User: The target is a YdgH/BhsA/McbA-like domain-containing protein from Enterobacterales.

Target sequence: MIRAAGWITLLSLTSFSAFSSTEIKRSETEKYQHAGHISVSGEHSAEEAMLALHRKTDIAGADVFSVIRLTTSGDGNKWSANAVIYKTR

Starting nanobody, numbered sequentially along the chain: DVQLVESGGGLVQPGGSLRLSCAASESDLIGYIMAWYRQGPGEQRELVAVIIDPGNTSYADSVKGRFTISRDNAKNMVYLLMSNLRPEDTAVYYCNRILGTPWGQGTQVTVSS

In silico complex, binder last:
């Protein structure tokens, strides 16, 4: 008799992947090569918006990003963000 | 490793005000996005306010117009000014970076007549 114990596995925490990208302070951007900008919208939380910035940075092949804006969208309960992305030199 | 220390909580009557403070003893908070969260009994921690830079702030709808997040880079501090407090604002309040760990112990705010 096996549990739904498998559910606990929402151990998504056993979270398996780390992003290769890193958020950096705006004051640290000079040592990196500018590689563009990204935006996300419609996210359910500030955390999800930040995670989405990580994903887009990784997809673009960039190494770091610096957040410019993180705010609620017009709905009031959805989040959007903008960031500049960079590569190591 | 960051140690976050929240302070300024207390017992206050409805309509009252409090200012919460957030200090990091080992870490430079300047340049990071900082936020205040709160957690009521049996509830999930919820975001209350976010600050990137002065004038670059965002708030949960439930606190807009009543709460103000600010920062003092010279003191490496983040603040939450809470006005017109309501019983439903009762919670433990925490500060952190977005996606940050670990959490501090928080500071209790109790709004009760």
């Amino acid at each position: 008799m096996i549990r739904a114990a498998g559910w606990i596995t929402l151990l998504s925490l056993t979270s398996f992947s780390a992003f290769s990208s890193t958020e950096i302070k705006r004051s640290e951007t000079e040592k990196y090569q500018h590689a563009g900008h990204i935006s996300v919208s419609g996210e359910h939380s500030a955390e999800e918006a930040m995670l989405a910035l990580h994903r887009k940075t990784d997809i673009a092949g960039a190494d770091v990003f610096s957040v410019i804006r993180l705010t609620t969208s017009g709905d009031g309960n959805k989040w959007s963000a903008n960031a500049v992305i960079y590569k190591t030199r | 490793d960051v140690q976050l220390v929240e302070s300024g909580g207390g017992l206050v009557q409805p309509g009252g005000s409090l200012r919460l403070s957030c200090a990091a003893s080992e870490s430079d908070l300047i340049g990071y996005i900082m936020a205040w969260y709160r957690q009521g009994p049996g509830e999930q921690r919820e975001l209350v306010a976010v600050i990137i830079d002065p004038g670059n702030t965002s708030y949960a709808d439930s606190v807009k117009g009543r709460f103000t997040i600010s920062r003092d880079n010279a003191k490496n501090m983040v603040y939450l000014l809470m006005s017109n407090l309501r019983p439903e604002d009762t919670a433990v309040y925490y500060c952190n970076r977005i996606l940050g760990t670990p959490w501090g112990q928080g500071t209790q705010v109790t709004v009760s007549s």

Reply: Every structure and outcome here is computed rather than measured.

User: The first round changes the binder's I to F at position 52 and L to D at 99. I52, in CDR2, contacts target R69 and L70; L99, in CDR3, contacts target E47, M50 and L51. Keep, cut, or indifferent?

Reply: Cut; predicted binding worsens greatly, so the starting design stays the reference. No reliable pose emerges. Aspartate may clash electrostatically with target E47, though the larger F52 could also contribute.

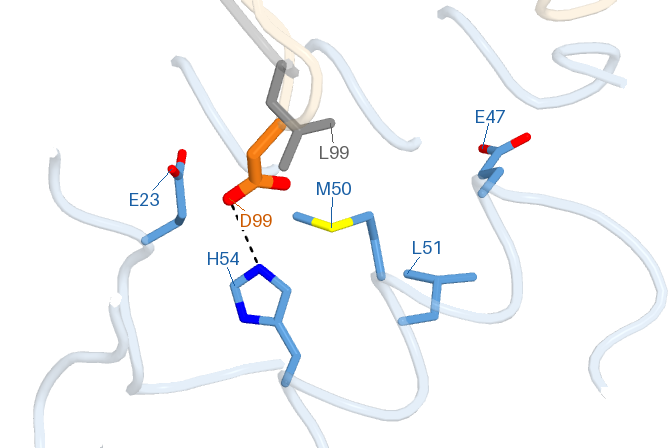
L to D at 99 with target E47, M50 and L51; close-ups show old side chains gray, new ones orange and target residues blue. Throughout, dashed lines are the polar contacts of just the one model drawn; the description keeps to bonds found in a majority of the models.

User: Could D to S at 53 and P to G at 54, both in CDR2, weaken the interaction? D53 forms a salt bridge with target R26; P54 has no steady contact.

Reply: Unlikely; they are predicted to strengthen it, and this becomes the reference. S53 hydrogen-bonds to the backbone of target R26, which G54 only grazes. A smaller, more flexible turn may seat better.

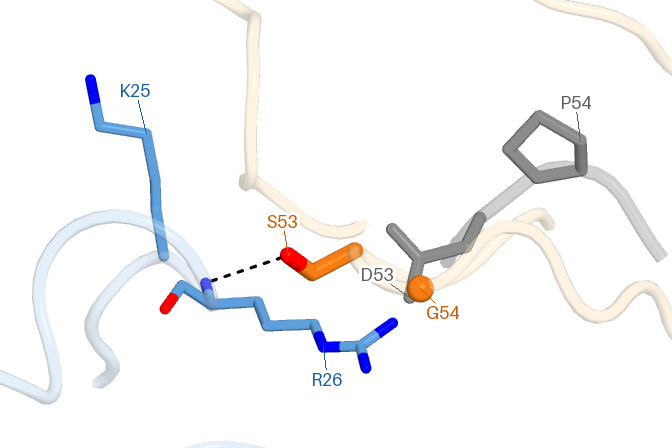
D to S at 53 and P to G at 54 with target K25 and R26, the old binder overlaid on the new pose.

User: Next come I to A at 52, S to Y at 53 and L to Y at 99. I52 contacts target V67, I68 and L70, S53 bonds to R26, and L99 touches E47 and L51. Does this variant at least match the reference?

Reply: No, it is predicted to fall far short, with no trustworthy pose. Alanine may leave a gap and the tyrosines may crowd their sites, but the effects are inseparable.

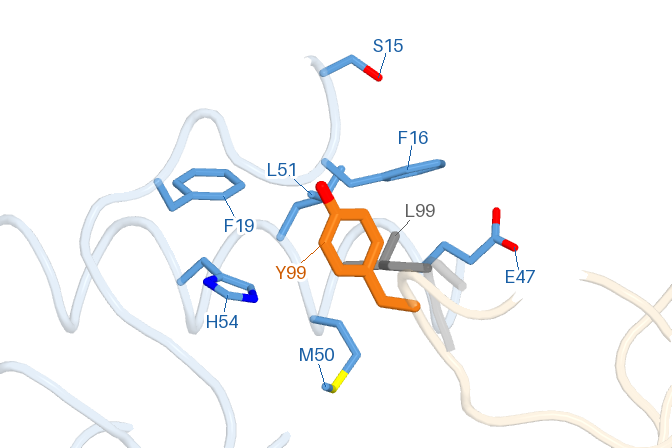
L to Y at 99 with target E47, M50, L51 and H54.

User: I to W at 30 in CDR1 and T to I at 101 in CDR3, where neither old residue steadily touches the target: good idea or bad?

Reply: Bad idea; predicted binding drops sharply. Neither new residue makes steady contact, and binder S53 loses its bond to target R26. The contacts don't explain so large a drop.

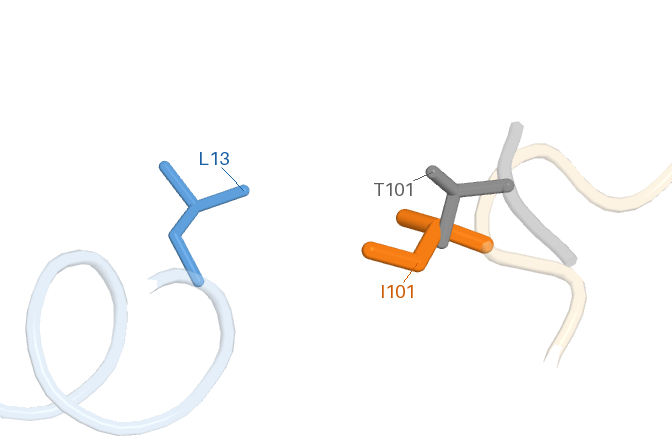
T to I at 101 with target L13.

User: Would you expect I to T at 33, I to T at 52 and S to T at 58 to help? I33, in CDR1, contacts target E23, M50, V67 and L70; I52 contacts V67, I68 and L70; S58, in CDR2, bonds to T71 and touches W79.

Reply: Yes, they should help greatly, and all three enter the reference. T33 hydrogen-bonds to target E23 and still touches M50. T52 and T58 bond to the backbones of target I68 and L70, respectively, while binder S53 and G54 gain bonds to that of V67. Threonine probably suits this exposed strand by offering both a hydroxyl and a methyl for packing, though no single change can take the credit.

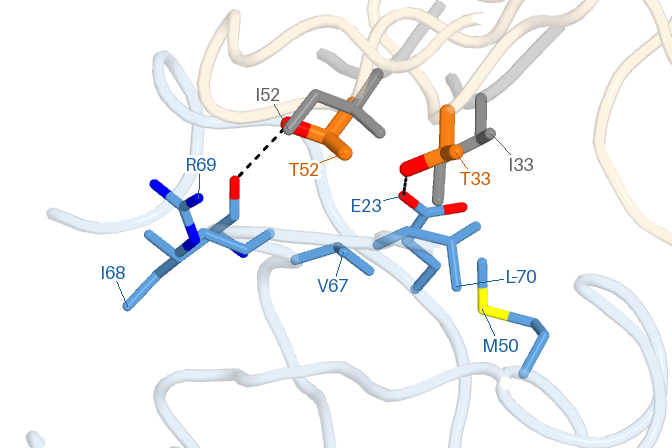
I to T at 52 and 33 with target E23, M50 and V67 through L70.

User: Should I prioritize S to M at 53, G to N at 54 and T to D at 58? S53 bonds to target E23 and V67, G54 to R26 and V67, and T58 to L70, while also touching T71 and W79.

Reply: No; predicted binding falls steeply. M53 rests against target K25, R26 and S66, and N54 against I68. D58 bonds to T71 and T72 but leaves W79. Losing the backbone bonds to V67 and the aromatic contact may outweigh these gains.

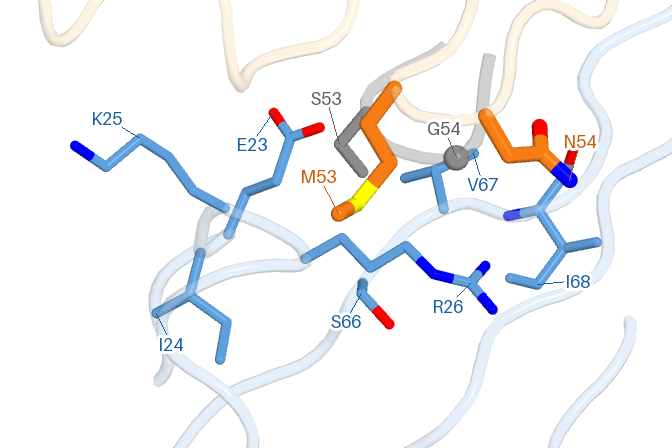
S to M at 53 and G to N at 54 with target R26, S66, V67 and I68.

User: Give me a call on T to W at 33 and I to N at 98. T33 bonds to target E23 and touches M50; I98, in CDR3, contacts target A46, E47, M50 and L70.

Reply: Cut; predicted binding is far worse, with no dependable pose. Tryptophan may be too bulky, and asparagine too polar for a largely hydrophobic patch.

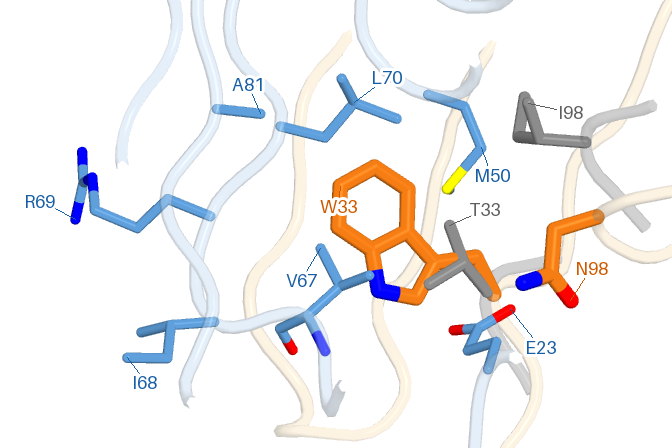
T to W at 33 and I to N at 98 with target E23, M50 and L70, the variant overlaid on the earlier pose.

User: Could T to Q at 52 and S to H at 53 weaken things? T52 lies along target V67 through L70, bonding to I68; S53 bonds to E23 and V67.

Reply: Yes, the predicted weakening is large. Q52 keeps the I68 bond but otherwise touches only R69, and H53 leans on R26. Binder T33 also loses target E23 and M50, suggesting that larger residues here displace the neighbouring loop.

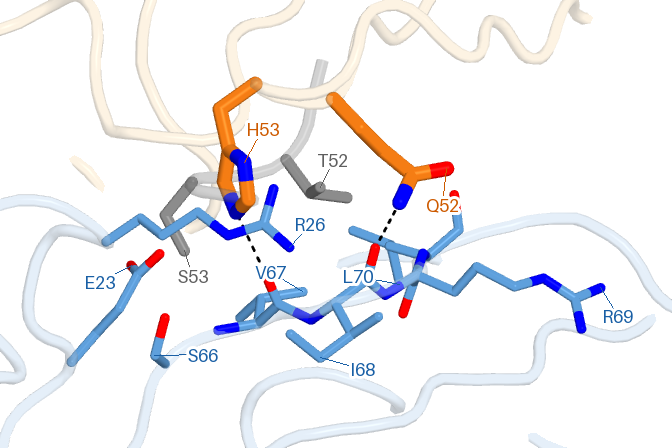
T to Q at 52 and S to H at 53 with target E23, R26 and V67 through L70.

User: Does D to N at 28, in CDR1, with G to D at 54 match the reference? D28 touches target K25; G54 makes backbone bonds with R26 and V67.

Reply: Yes, it is predicted to roughly match it, so the reference stays. N28 bonds to target K25 through its backbone, and D54 keeps V67 while forming a salt bridge with R26. Binder S53 loses its bond to target E23, perhaps offsetting that gain.

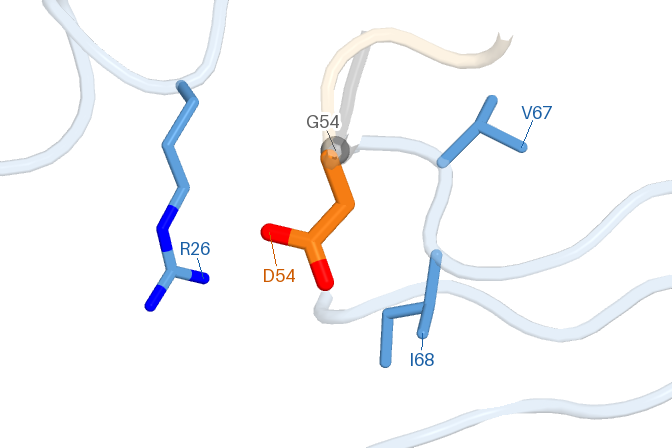
G to D at 54 with target R26, V67 and I68.

User: L to S at 29, in CDR1, and G to P at 54: good idea or bad? L29 has no steady contact; G54 bonds to target R26 and V67.

Reply: Good idea; predicted affinity rises, making this the reference. S29 also lacks steady contact. The restored P54 nestles against target R26 and I68, and binder S53 trades its E23 and V67 bonds for the R26 backbone. Proline may stiffen the turn usefully among the threonines, so its earlier removal need not have been what helped then. S29 could also contribute.

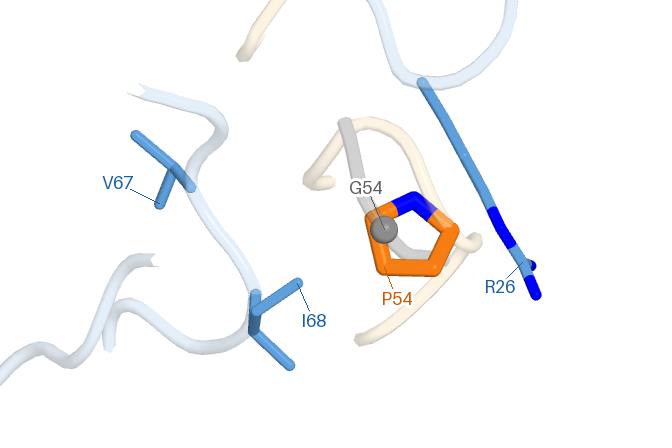
G to P at 54 with target R26, V67 and I68.

User: Would T to F at 33 and R to Y at 97 help? T33 hydrogen-bonds to target E23, and R97, in CDR3, forms a salt bridge with it.

Reply: No, they should hinder engagement severely, and no convincing pose appears. Both side chains holding E23 become aromatic, probably leaving its charge poorly satisfied.

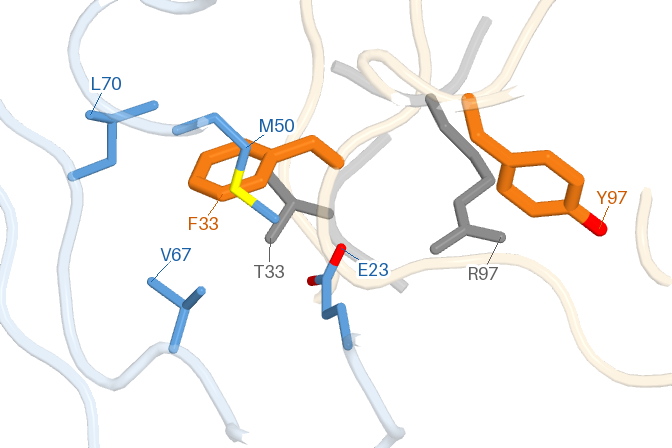
T to F at 33 and R to Y at 97 with target E23, M50, V67 and L70.

User: Should I prioritize Y to W at 32, in CDR1, and T to I at 58? Y32 contacts target E23, I24 and K25; T58 bonds to L70 and T71 and touches W79.

Reply: No; predicted binding falls a long way. W32 keeps those contacts and adds a bond to the E23 backbone. I58 touches L70, T71 and W79 but forms neither hydrogen bond, so the missing hydroxyl is a likely cause.

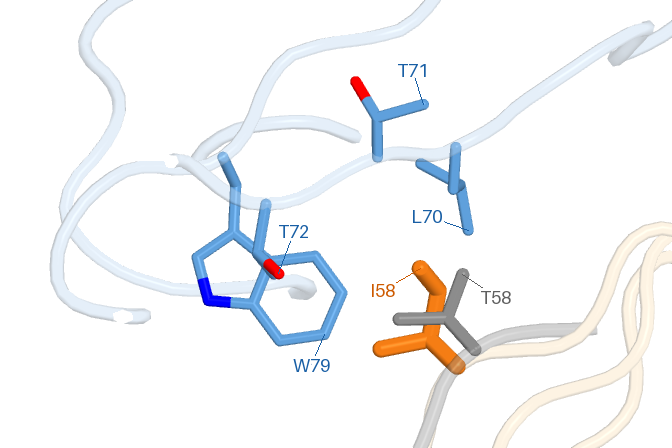
T to I at 58 with target L70, T71, T72 and W79.

User: Keep, cut, or indifferent on T to E at 33 and L to N at 99? T33 engages target E23 and M50; L99 covers E47, M50 and L51.

Reply: Cut; predicted binding worsens greatly, and the pose is unresolved. Glutamate could repel target E23, while asparagine gives up hydrophobic coverage of the helix.

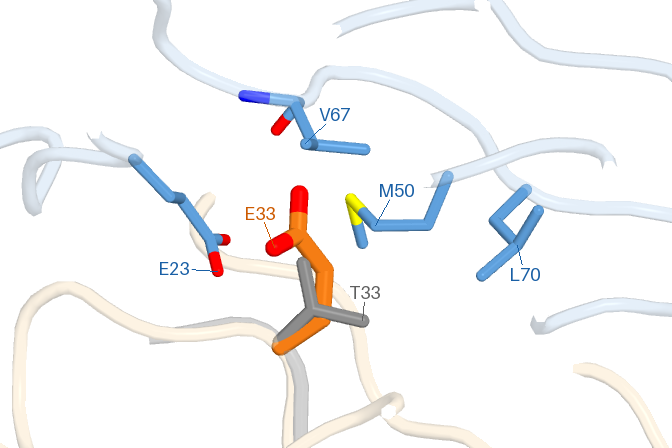
T to E at 33 with target E23, M50, V67 and L70, the variant overlaid on the earlier pose.

User: Could D to N at 28, G to E at 31 and T to M at 33, all in CDR1, weaken the interaction? D28 forms a salt bridge with target K25, G31 grazes it, and T33 bonds to E23.

Reply: Yes, they likely weaken it. N28 loses the salt bridge, while E31 touches target K25 and bonds to S27. M33 contacts M50, V67 and L70 but holds E23 only through its own backbone. The added packing may not repay the lost polar contacts.

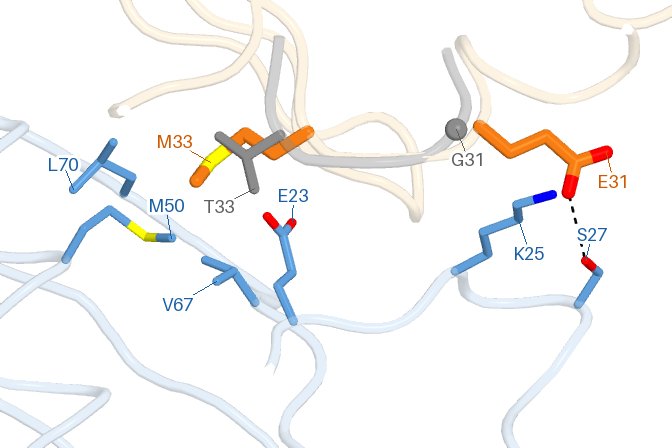
T to M at 33 and G to E at 31 with target E23, K25, S27 and M50.

User: Does G to E at 31 with L to I at 99 match the reference? G31 grazes target K25; L99 covers E47, M50 and L51.

Reply: No, it is predicted to fall short. E31 again reaches target K25 and S27, but I99 and binder T33 both lose M50. Leucine's shape may fit better, though E31, shared with the previous round, could be responsible.

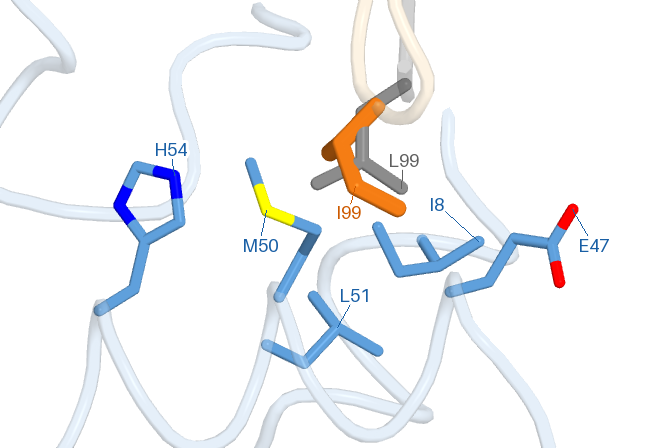
L to I at 99 with target E47, M50, L51 and H54.

User: T to Y at 58 and L to Y at 99: good idea or bad? T58 bonds to target L70 and T71; L99 covers E47, M50 and L51.

Reply: Bad idea; predicted binding drops heavily. Y58 touches target T71, T72 and W79 without either bond. Y99 keeps M50 and L51 and bonds to H54, but leaves E47. The rings may be too long to preserve the original fit.

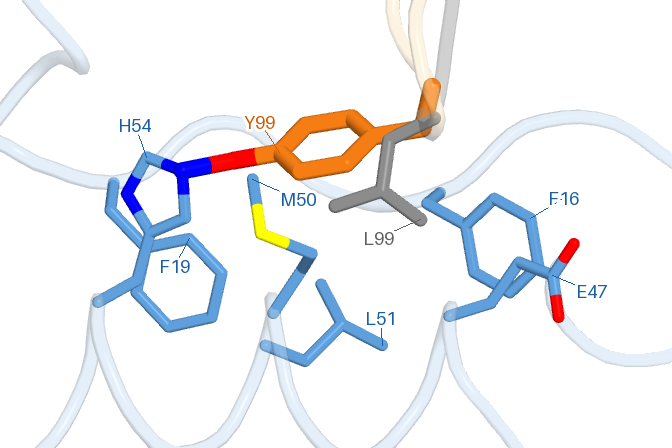
L to Y at 99 with target E47, M50, L51 and H54.

User: Would Y to R at 32, T to I at 52 and N to V at 56 help? Y32 lies along target E23 through K25. T52 and N56, in CDR2, both bond to the I68 backbone and touch R69.

Reply: No, they should hinder engagement. R32 loses target K25, I52 contacts V67, I68 and L70, and V56 only brushes I68. Both backbone bonds disappear, plausibly loosening CDR2's hold on the strand.

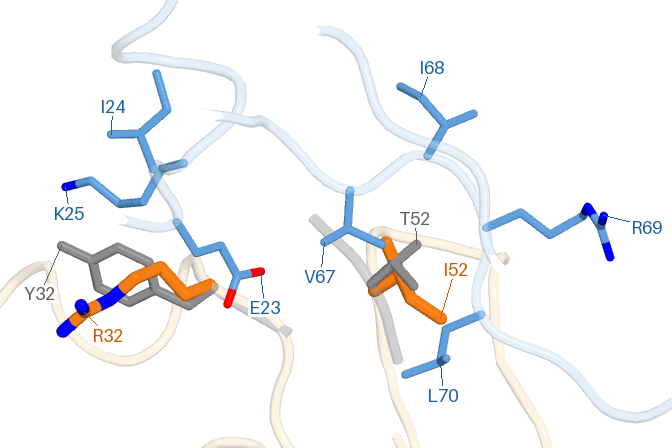
T to I at 52 and Y to R at 32 with target E23 through K25 and V67 through L70.

User: Should I prioritize T to N at 33 and T to V at 58? T33 bonds to target E23 and touches M50; T58 bonds to L70 and T71 and touches W79.

Reply: No; predicted binding falls sharply. N33 keeps one E23 bond and touches V67 but loses M50. V58 retains contact with T71 and W79 without either bond, and binder T52 loses target I68. Valine has threonine's shape, which again suggests the hydroxyl matters, although N33 may share the blame.

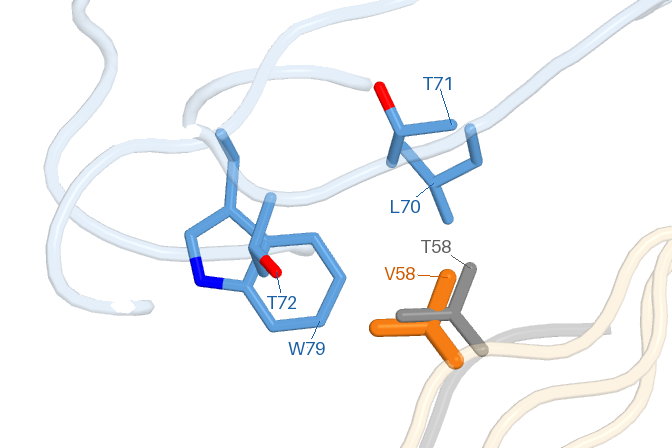
T to V at 58 with target L70, T71, T72 and W79.

User: Which design is best overall?

Reply: The reference from round ten, predicted to bind far better than the start, with a confidently modelled interface. It carries L to S at 29, D to S at 53, and T at 33, 52 and 58.

Its sequence: DVQLVESGGGLVQPGGSLRLSCAASESDSIGYTMAWYRQGPGEQRELVAVITSPGNTTYADSVKGRFTISRDNAKNMVYLLMSNLRPEDTAVYYCNRILGTPWGQGTQVTVSS

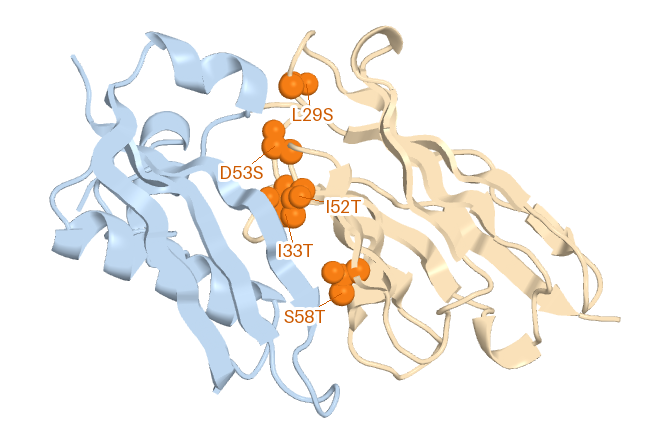
The final complex, target pale blue and binder pale orange, with side chains that differ from the start as orange spheres.

User: What does this target want from a binder?

Reply: The predictions favor compact hydrogen-bonding side chains along the target's V67 to T71 strand: binder T52 and N56 for the I68 backbone, and T58 for L70 and T71. At the target's E23 to R26 stretch, they favor binder T33 and positively charged R97 for E23, aromatic Y32 alongside, acidic D28 for K25, and small S53 with P54 by R26. The target helix bearing E47, M50 and L51 suits aliphatic I98 and L99, while framework Y37 bonds to target E47 and binder L47 touches target W79.

They disfavor bulky residues at binder positions 33, 52 and 53, losing the small hydroxyl side chain at 58, polar or aromatic replacements at 99, and acids facing target E23 or E47. Since the changes all come in combinations, each single-position preference remains an inference.